Substitutions in a nanobody against a Deinococcus IS110 family transposase

Target sequence, possibly one domain of the transposase: MLTLGIDIGKRELYVCLQESLEGNRRIVAQRGPISNNAAGLRKLTDWVGKFTGHQPVQVVMEATNVYWENAAWHFHQLNWSVSVVNPAQVKYFARSVLRRGKTDAMDAEIIASFGSVMALRGCLKRLG

Starting nanobody: QVQLVESGGGSVQPGGSLRLSCVVSGYTSNTAGVGWFRQVPGKGLEWVSGIRISTGNAYYADSVKGRFTISQDNAKNTVYLQMNSLKPEDTAMYYCAAIRIEKETGSLLFYWGKGTQVTVSS

This is the structural model for those sequences.
Amino acid sequence: MLTLGIDIGKRELYVCLQESLEGNRRIVAQRGPISNNAAGLRKLTDWVGKFTGHQPVQVVMEATNVYWENAAWHFHQLNWSVSVVNPAQVKYFARSVLRRGKTDAMDAEIIASFGSVMALRGCLKRLG
Amino acid sequence: QVQLVESGGGSVQPGGSLRLSCVVSGYTSNTAGVGWFRQVPGKGLEWVSGIRISTGNAYYADSVKGRFTISQDNAKNTVYLQMNSLKPEDTAMYYCAAIRIEKETGSLLFYWGKGTQVTVSS
């Protein structure tokens, strides 16, 4: 299973593409910043296609404010699965036990990892 | 590959105790932290406790402070959650999670167990 975790900013996106196969997990690729607009979303889609051979990808993002809505619609219209999660508790855990500051790349990694696990458990709420 | 296996869940009356275990198997070098989360059906995931592996420093959510104790046994690659003075509101599926740092990139990989059910019923 391939999962694209997206950290949504007002102007910029950071993404992490992860693969989970039979309990194995790896980061396939990461990218950021990417503009949070139509051109950036097309660029992101093309970039993801390089790794997936145009197979659909599970997209997972955090719903904060309204900045996620355009990205969600973009991938929904491509018939990619789009799920919205609240990773705040996982972010808090990471910051508590690590000596690292906040980064958008770290947040994208958390979102992808959390989404891929919850998808395997059938726990994600998908956008209809 | 890294696997996390929780055990020790079960049913207990209010005021009782349970000890959860999380065995971390596979390539475990660069494991930076291990923690516990819980989820009640229909509600969001709640962080419970975490431990920084390199120091043994323990962290707790306010809702469990003074009742729960996290600890590690590195010789067994195991993290424990001792749960005392259990309340009905502690009823949840408990998940273990681990953070590894990928040595080539410094990127974080999160690993999650399958969960173990804890039921506290009056």
């Amino acid at each position: 299973m391939l999962t694209l975790g997206i950290d949504i900013g007002k102007r910029e996106l950071y993404v992490c593409l992860q693969e989970s196969l039979e309990g194995n997990r790896r980061i396939v690729a990461q990218r950021g910043p990417i503009s949070n607009n139509a051109a950036g979303l097309r660029k992101l889609t093309d970039w993801v296609g390089k790794f997936t051979g145009h197979q659909p990808v599970q997209v997972v993002m955090e719903a904060t404010n309204v900045y996620w809505e355009n990205a969600a619609w973009h991938f929904h219209q491509l018939n990619w699965s789009v799920s919205v999660v609240n990773p705040a508790q996982v972010k808090y855990f990471a910051r508590s036990v690590l000596r690292r500051g906040k980064t958008d790349a770290m947040d994208a990694e958390i979102i992808a990892s959390f989404g891929s696990v919850m998808a395997l458990r059938g726990c994600l709420k998908r956008l209809g | 590959q890294v696997q996390l296996v929780e055990s020790g869940g079960g049913s207990v009356q209010p005021g009782g105790s349970l000890r959860l275990s999380c065995v971390v198997s596979g390539y475990t070098s660069n494991t930076a932290g291990v923690g516990w989360f819980r989820q009640v059906p229909g509600k969001g995931l709640e962080w419970v406790s975490g431990i920084r592996i390199s120091t043994g420093n323990a962290y707790y959510a306010d809702s469990v402070k003074g009742r729960f104790t996290i600890s590690q046994d590195n010789a067994k690659n195991t993290v424990y959650l001792q749960m005392n003075s259990l309340k009905p509101e502690d009823t949840a599926m408990y998940y273990c999670a681990a953070i590894r740092i990928e040595k080539e990139t410094g990127s974080l990989l999160f690993y999650w167990g399958k969960g173990t059910q804890v039921t506290v019923s009056s």

The site spans helical target residues between Q89 and R121, a loop bearing L98 and R99, and strand residues Q18 and R25 to I27. Numbering is sequential along each chain, without an antibody scheme, and every substitution is in the binder. All structures and binding outcomes here are computed, not measured. The starting nanobody is the first lead.

1. N57D changes a CDR2 residue with no steady target contact. Would the complex be more or less stable? Prediction: about equally stable, so the current lead stays. D57 only grazes target R99, probably too loosely for their opposite charges to matter.

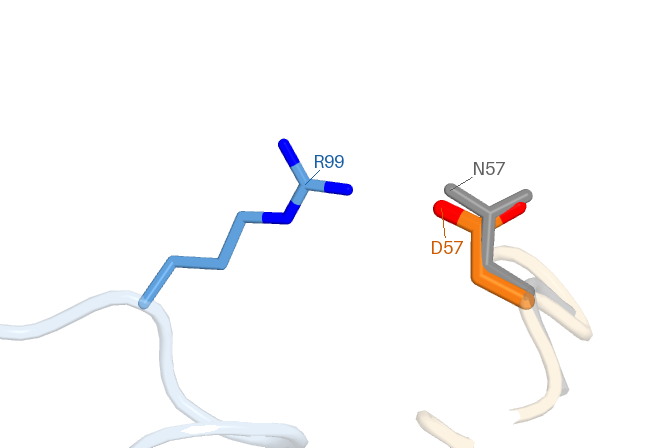
N57D beside target R99, with the old side chain gray, the new one orange and target residues blue. Each close-up shows one of several predicted models, with close polar atoms joined by dashes; some don't hold up in repeat predictions, and the text doesn't count them.

2. R52Y replaces a CDR2 arginine that hydrogen-bonds to the backbone of target V97 and packs against V97 and the like-charged R99. Is this a gain-of-binding variant? Prediction: no, it loses binding and is dropped. Y52 keeps only the V97 packing. The hydrogen bond apparently outweighs any relief from charge repulsion.

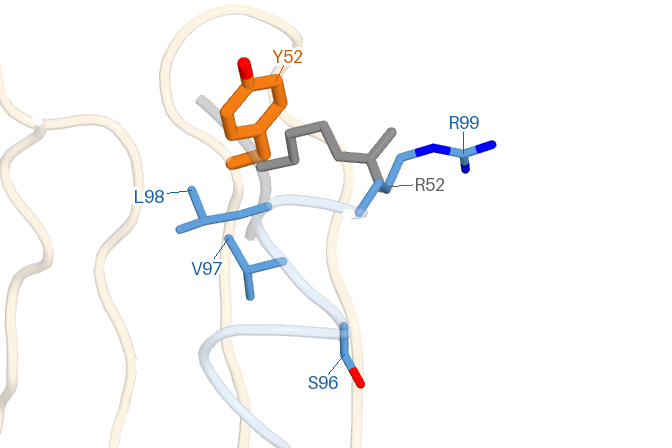
R52Y with target S96, V97, L98 and R99.

3. I99L alters a CDR3 residue lying against target F93, A94 and L98. Will the target be bound less tightly? Prediction: no, about equally tightly, and the lead is unchanged. L99 keeps target A94 and L98, while binder F110 picks up F93. The two similar hydrophobic side chains seem interchangeable here.

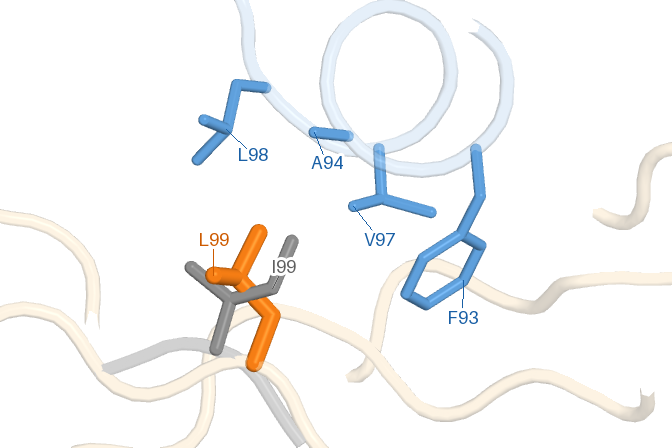
I99L with target F93, A94, V97 and L98.

4. Y59F/F110L changes CDR2 Y59, which rests on target S96 and V97, and CDR3 F110, which packs against target V90, A94, I110 and S113. Would you expect a destabilised complex? Prediction: no, it is likely stabilised, and this candidate becomes the current lead. F59 retains S96. L110 meets target V90 and F114 and preserves backbone hydrogen bonds to R25 and S113, while binder S107 and L108 gain packing. CDR3 may settle better, but this comparison cannot separate the two substitutions.

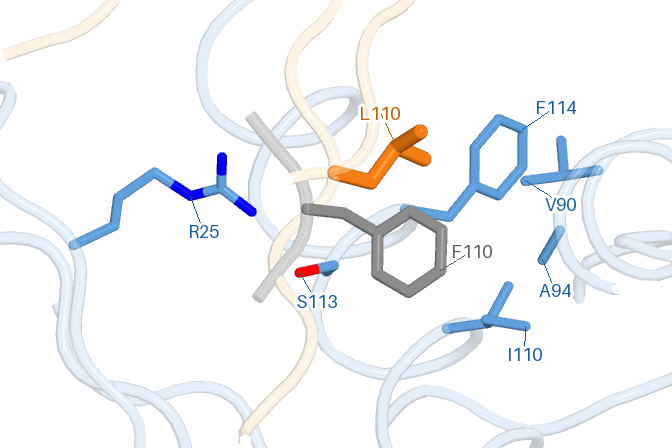
F110L with target R25, V90, A94, I110, S113 and F114.

5. G35Y puts a ring on a CDR1 glycine that just brushes target F93. Does the complex become more or less stable? Prediction: much less stable, with no reliable binding pose, so the lead stays. There is probably no room for a large side chain beside F93.

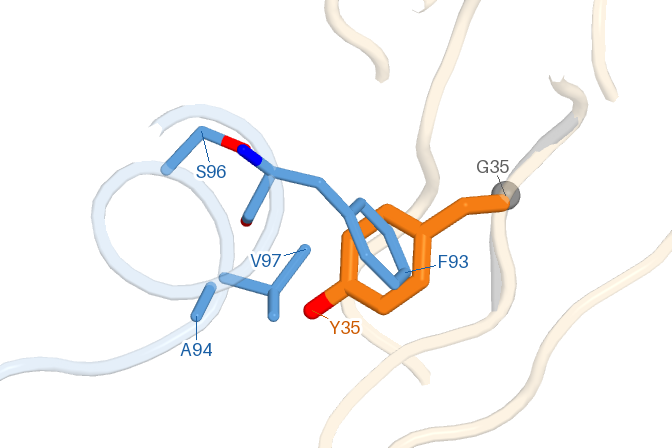
G35Y overlaid on the lead's pose, with target F93, A94, S96 and V97.

6. I101G/Y111D changes two CDR3 residues: I101 packs against target L98, and Y111 grazes target R25. Should this count as a gain in binding? Prediction: no, it loses binding heavily and is discarded. The modelled placement is uncertain. Lost hydrophobic packing or a floppier loop could be responsible, and any attraction between D111 and target R25 does not compensate.

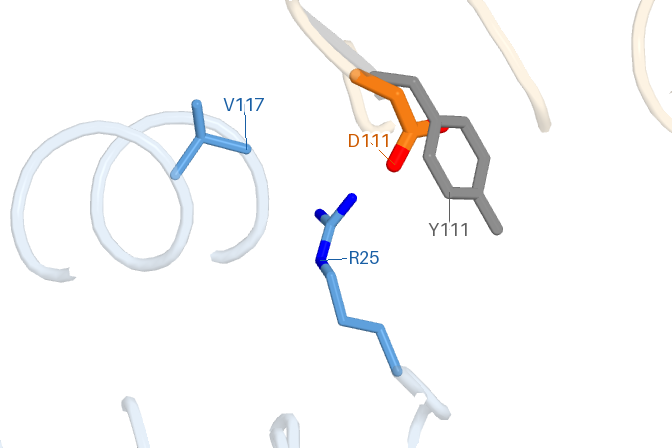
Y111D overlaid on the lead's pose, with target R25 and V117.

7. A32Y/I99L combines a change at CDR1 A32, lightly touching target V97 and L98, with one at I99, now against target F93 and A94. Is the target held less tightly? Prediction: yes, far less tightly, and the lead stands. L99 adds target L98 and Y32 only skims V97, but binder L108 and L110 each lose a contact. Since I99L was neutral in the starting design, the bulky tyrosine is the likelier cause, though it is not tested alone.

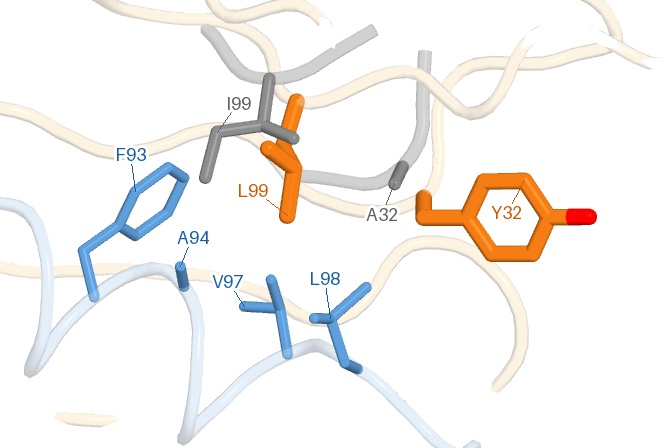
A32Y/I99L with target F93, A94, V97 and L98.

8. L110F restores phenylalanine where leucine packs against target V90 and F114. Would this destabilise the complex? Prediction: yes, it is likely destabilised, so leucine stays. The ring regains its former contacts, but binder S107 loses target I27 and binder L108 loses packing on target E109 and I110. This reversal isolates a benefit from leucine, which plausibly lets its neighbours sit closer.

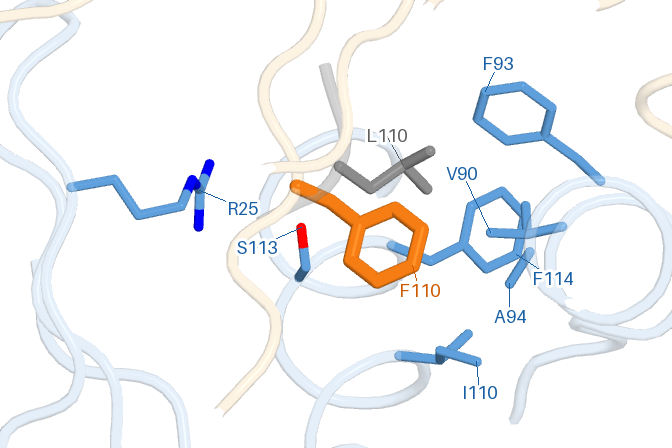
L110F with target R25, V90, F93, A94, I110, S113 and F114.

9. L109S changes a CDR3 leucine in slight contact with target Q18, R25, I27 and S113. Would the complex be more stable or less? Prediction: much less stable, and the lead is kept. No dependable pose emerges. Even loose nonpolar cover over the target's strands appears to matter, and serine offers little.

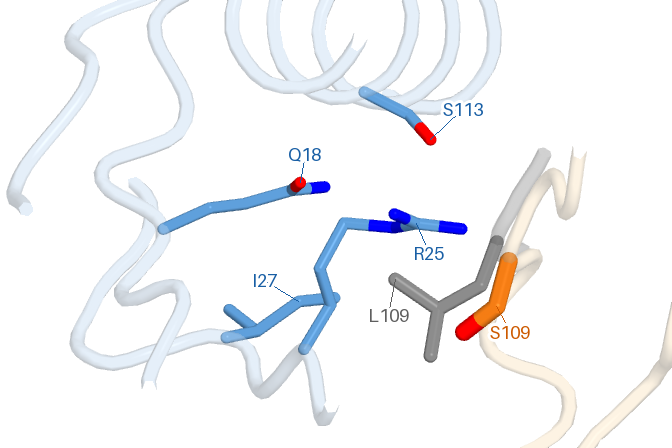
L109S with target Q18, R25, I27 and S113.

10. G35R/R52K alters the glycine near target F93 and the arginine now hydrogen-bonded to the backbone of target S96 and V97. Is this a gain-of-binding candidate? Prediction: no, it loses binding badly, lacks a convincing pose and is set aside. R35 may crowd the interface, and lysine may not reproduce arginine's hydrogen bonds. Either could explain the loss.

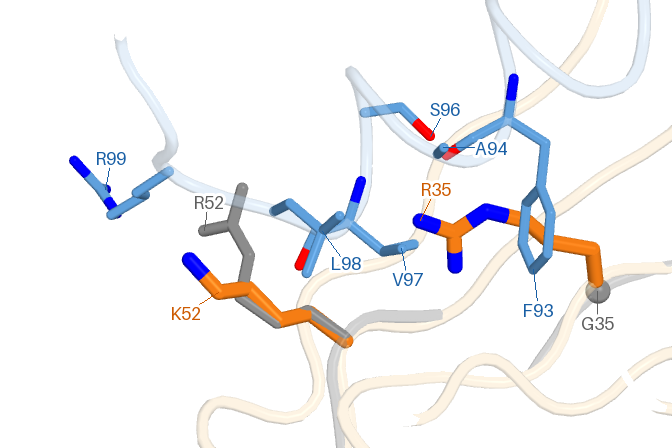
G35R/R52K overlaid on the lead's pose, with target F93, A94 and S96 to R99.

11. R52F replaces that same backbone-bonding arginine, near target R99, on its own. Will the target be bound less tightly? Prediction: yes, far less tightly, with no trustworthy pose, so R52 remains. Phenylalanine's side chain cannot donate hydrogen bonds. Together with R52Y, this suggests the target's backbone here needs a long, flexible donor.

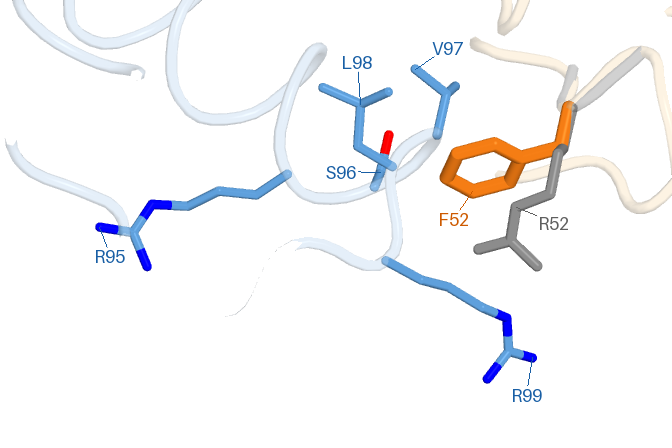
R52F overlaid on the lead's pose, with target R95 to R99.

12. L109F changes the leucine that grazes target Q18, R25, I27 and S113. Should we expect a destabilised complex? Prediction: no, it is likely stabilised, and this becomes the current lead. F109 packs against target Q18, R25, R26 and I27. Its broad ring probably covers strand surface that leucine scarcely reaches, consistent with the loss predicted for serine.

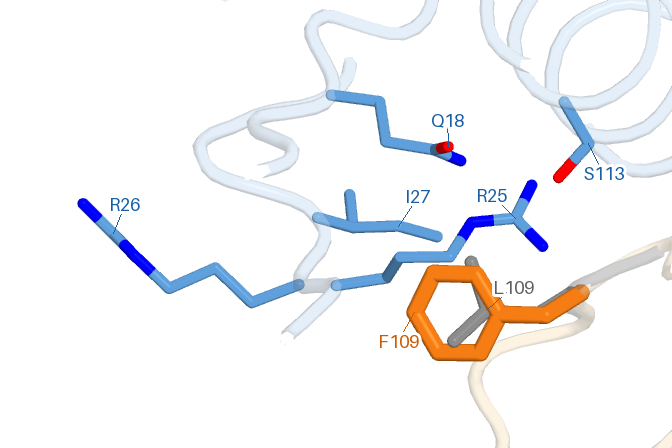
L109F with target Q18, R25, R26, I27 and S113.

13. A98Y enlarges a CDR3 alanine at the fringe of target F93. Is the resulting complex more or less stable? Prediction: much less stable, so the lead holds. Y98 makes no lasting target contact, while binder F109 loses target Q18 and binder L110 loses target V90. Bulk at the base of CDR3 may distort the loop.

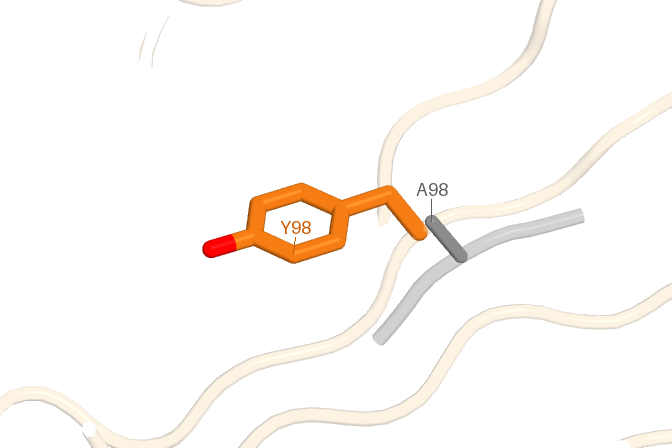
A98Y, with no target residue close enough to be drawn.

14. L110Q places an amide where leucine meets target V90 and F114. Does this candidate gain binding? Prediction: no, it loses binding sharply and is not kept. Its position on the target is unresolved. Burying a polar group against these hydrophobic residues is probably costly.

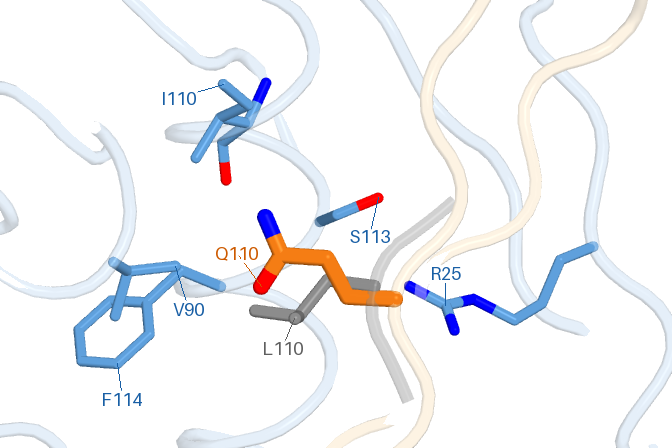
L110Q overlaid on the lead's pose, with target R25, V90, I110, S113 and F114.

15. L108Y/L110V changes two CDR3 leucines, the first against target E109 and I110, the second against target V90 and F114. Will the grip on the target weaken? Prediction: yes, greatly, and the lead stays. Y108 adds packing on target L98 and M106 and a hydrogen bond to the M106 backbone. However, V110 loses V90 and F114, and the backbone bonds from these binder positions to target E109 and S113 disappear. Valine may be too short, or tyrosine may displace the loop.

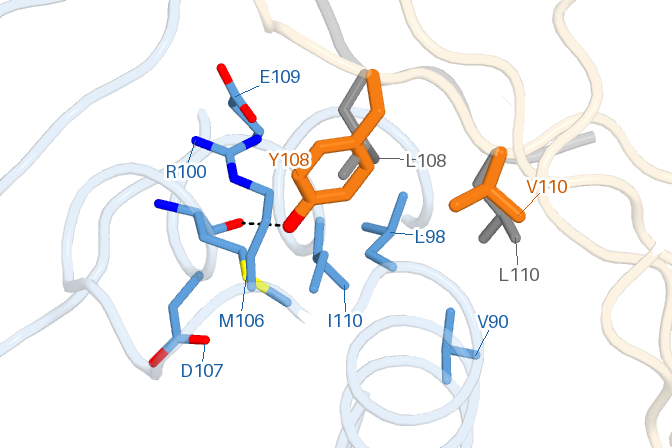
L108Y/L110V with target V90, L98, M106, E109 and I110.

16. V34L/I99S changes CDR1 V34, which brushes target F93, and I99, now packed against target F93, A94, V97 and L98. Would you expect this to destabilise the complex? Prediction: yes, severely, leaving no credible pose, so it is dropped. Serine likely leaves that hydrophobic patch uncovered, though a contribution from V34L cannot be excluded.

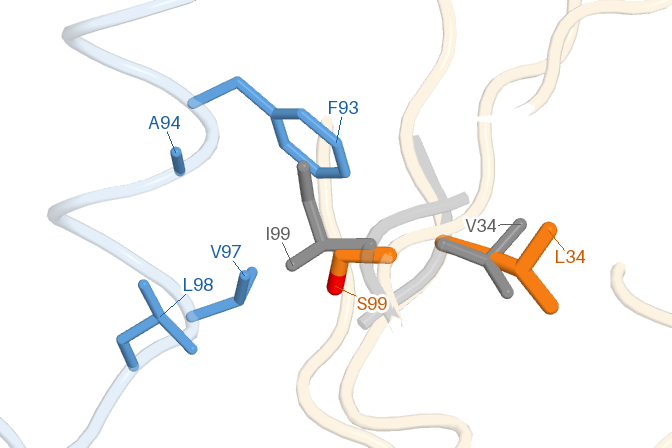
V34L/I99S overlaid on the lead's pose, with target F93, A94, V97 and L98.

17. V34K puts a charge on the CDR1 position that skims target F93. Would the complex be more or less stable? Prediction: more stable, making this the current lead. K34 only grazes target F93 and V97, and binder I99 and W112 each lose a contact. The contacts do not explain the gain.

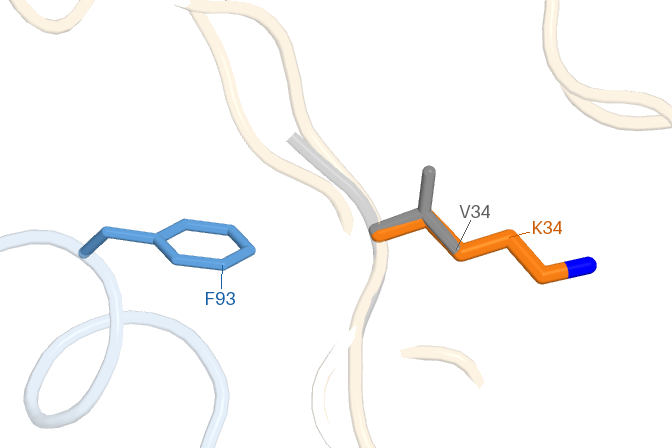
V34K beside target F93.

The best design carries V34K/Y59F/L109F/F110L. It is predicted to bind far better than the start, with a confidently modelled interface.

Final sequence: QVQLVESGGGSVQPGGSLRLSCVVSGYTSNTAGKGWFRQVPGKGLEWVSGIRISTGNAFYADSVKGRFTISQDNAKNTVYLQMNSLKPEDTAMYYCAAIRIEKETGSLFLYWGKGTQVTVSS

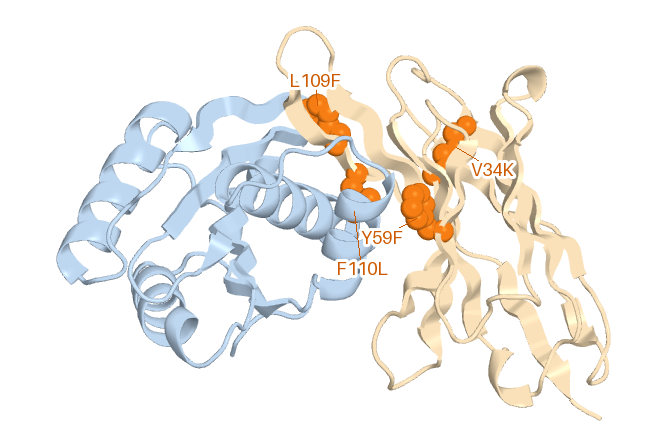
The whole final complex, with the target pale blue, the binder pale orange and side chains that differ from the start as orange spheres.

For this target, the predictions favor hydrophobic side chains of the right size along CDR3. Binder 109 is best as phenylalanine over the target's strands, and 110 as leucine against target V90 and F114. Position 99 takes isoleucine or leucine beside target F93, A94 and L98. Backbone hydrogen bonds from binder L108 and L110 to target E109, R25 and S113 appear to anchor the loop, while binder R52 supplies hydrogen bonds to the backbone around target V97.

Framework residues, never varied here, complete the modelled interface: F37 and W47 cover target Q89 and F93, and W112 meets target V117, M118 and R121. Lysine is favored at binder 34 for unclear reasons, and F59 has no demonstrated benefit of its own.

The predictions argue against aromatics at binder 52, serine at 109, glutamine at 110, and bulk at 35, 98 and probably 32. Extra contacts at one position seem of little value when neighbouring CDR3 residues lose theirs.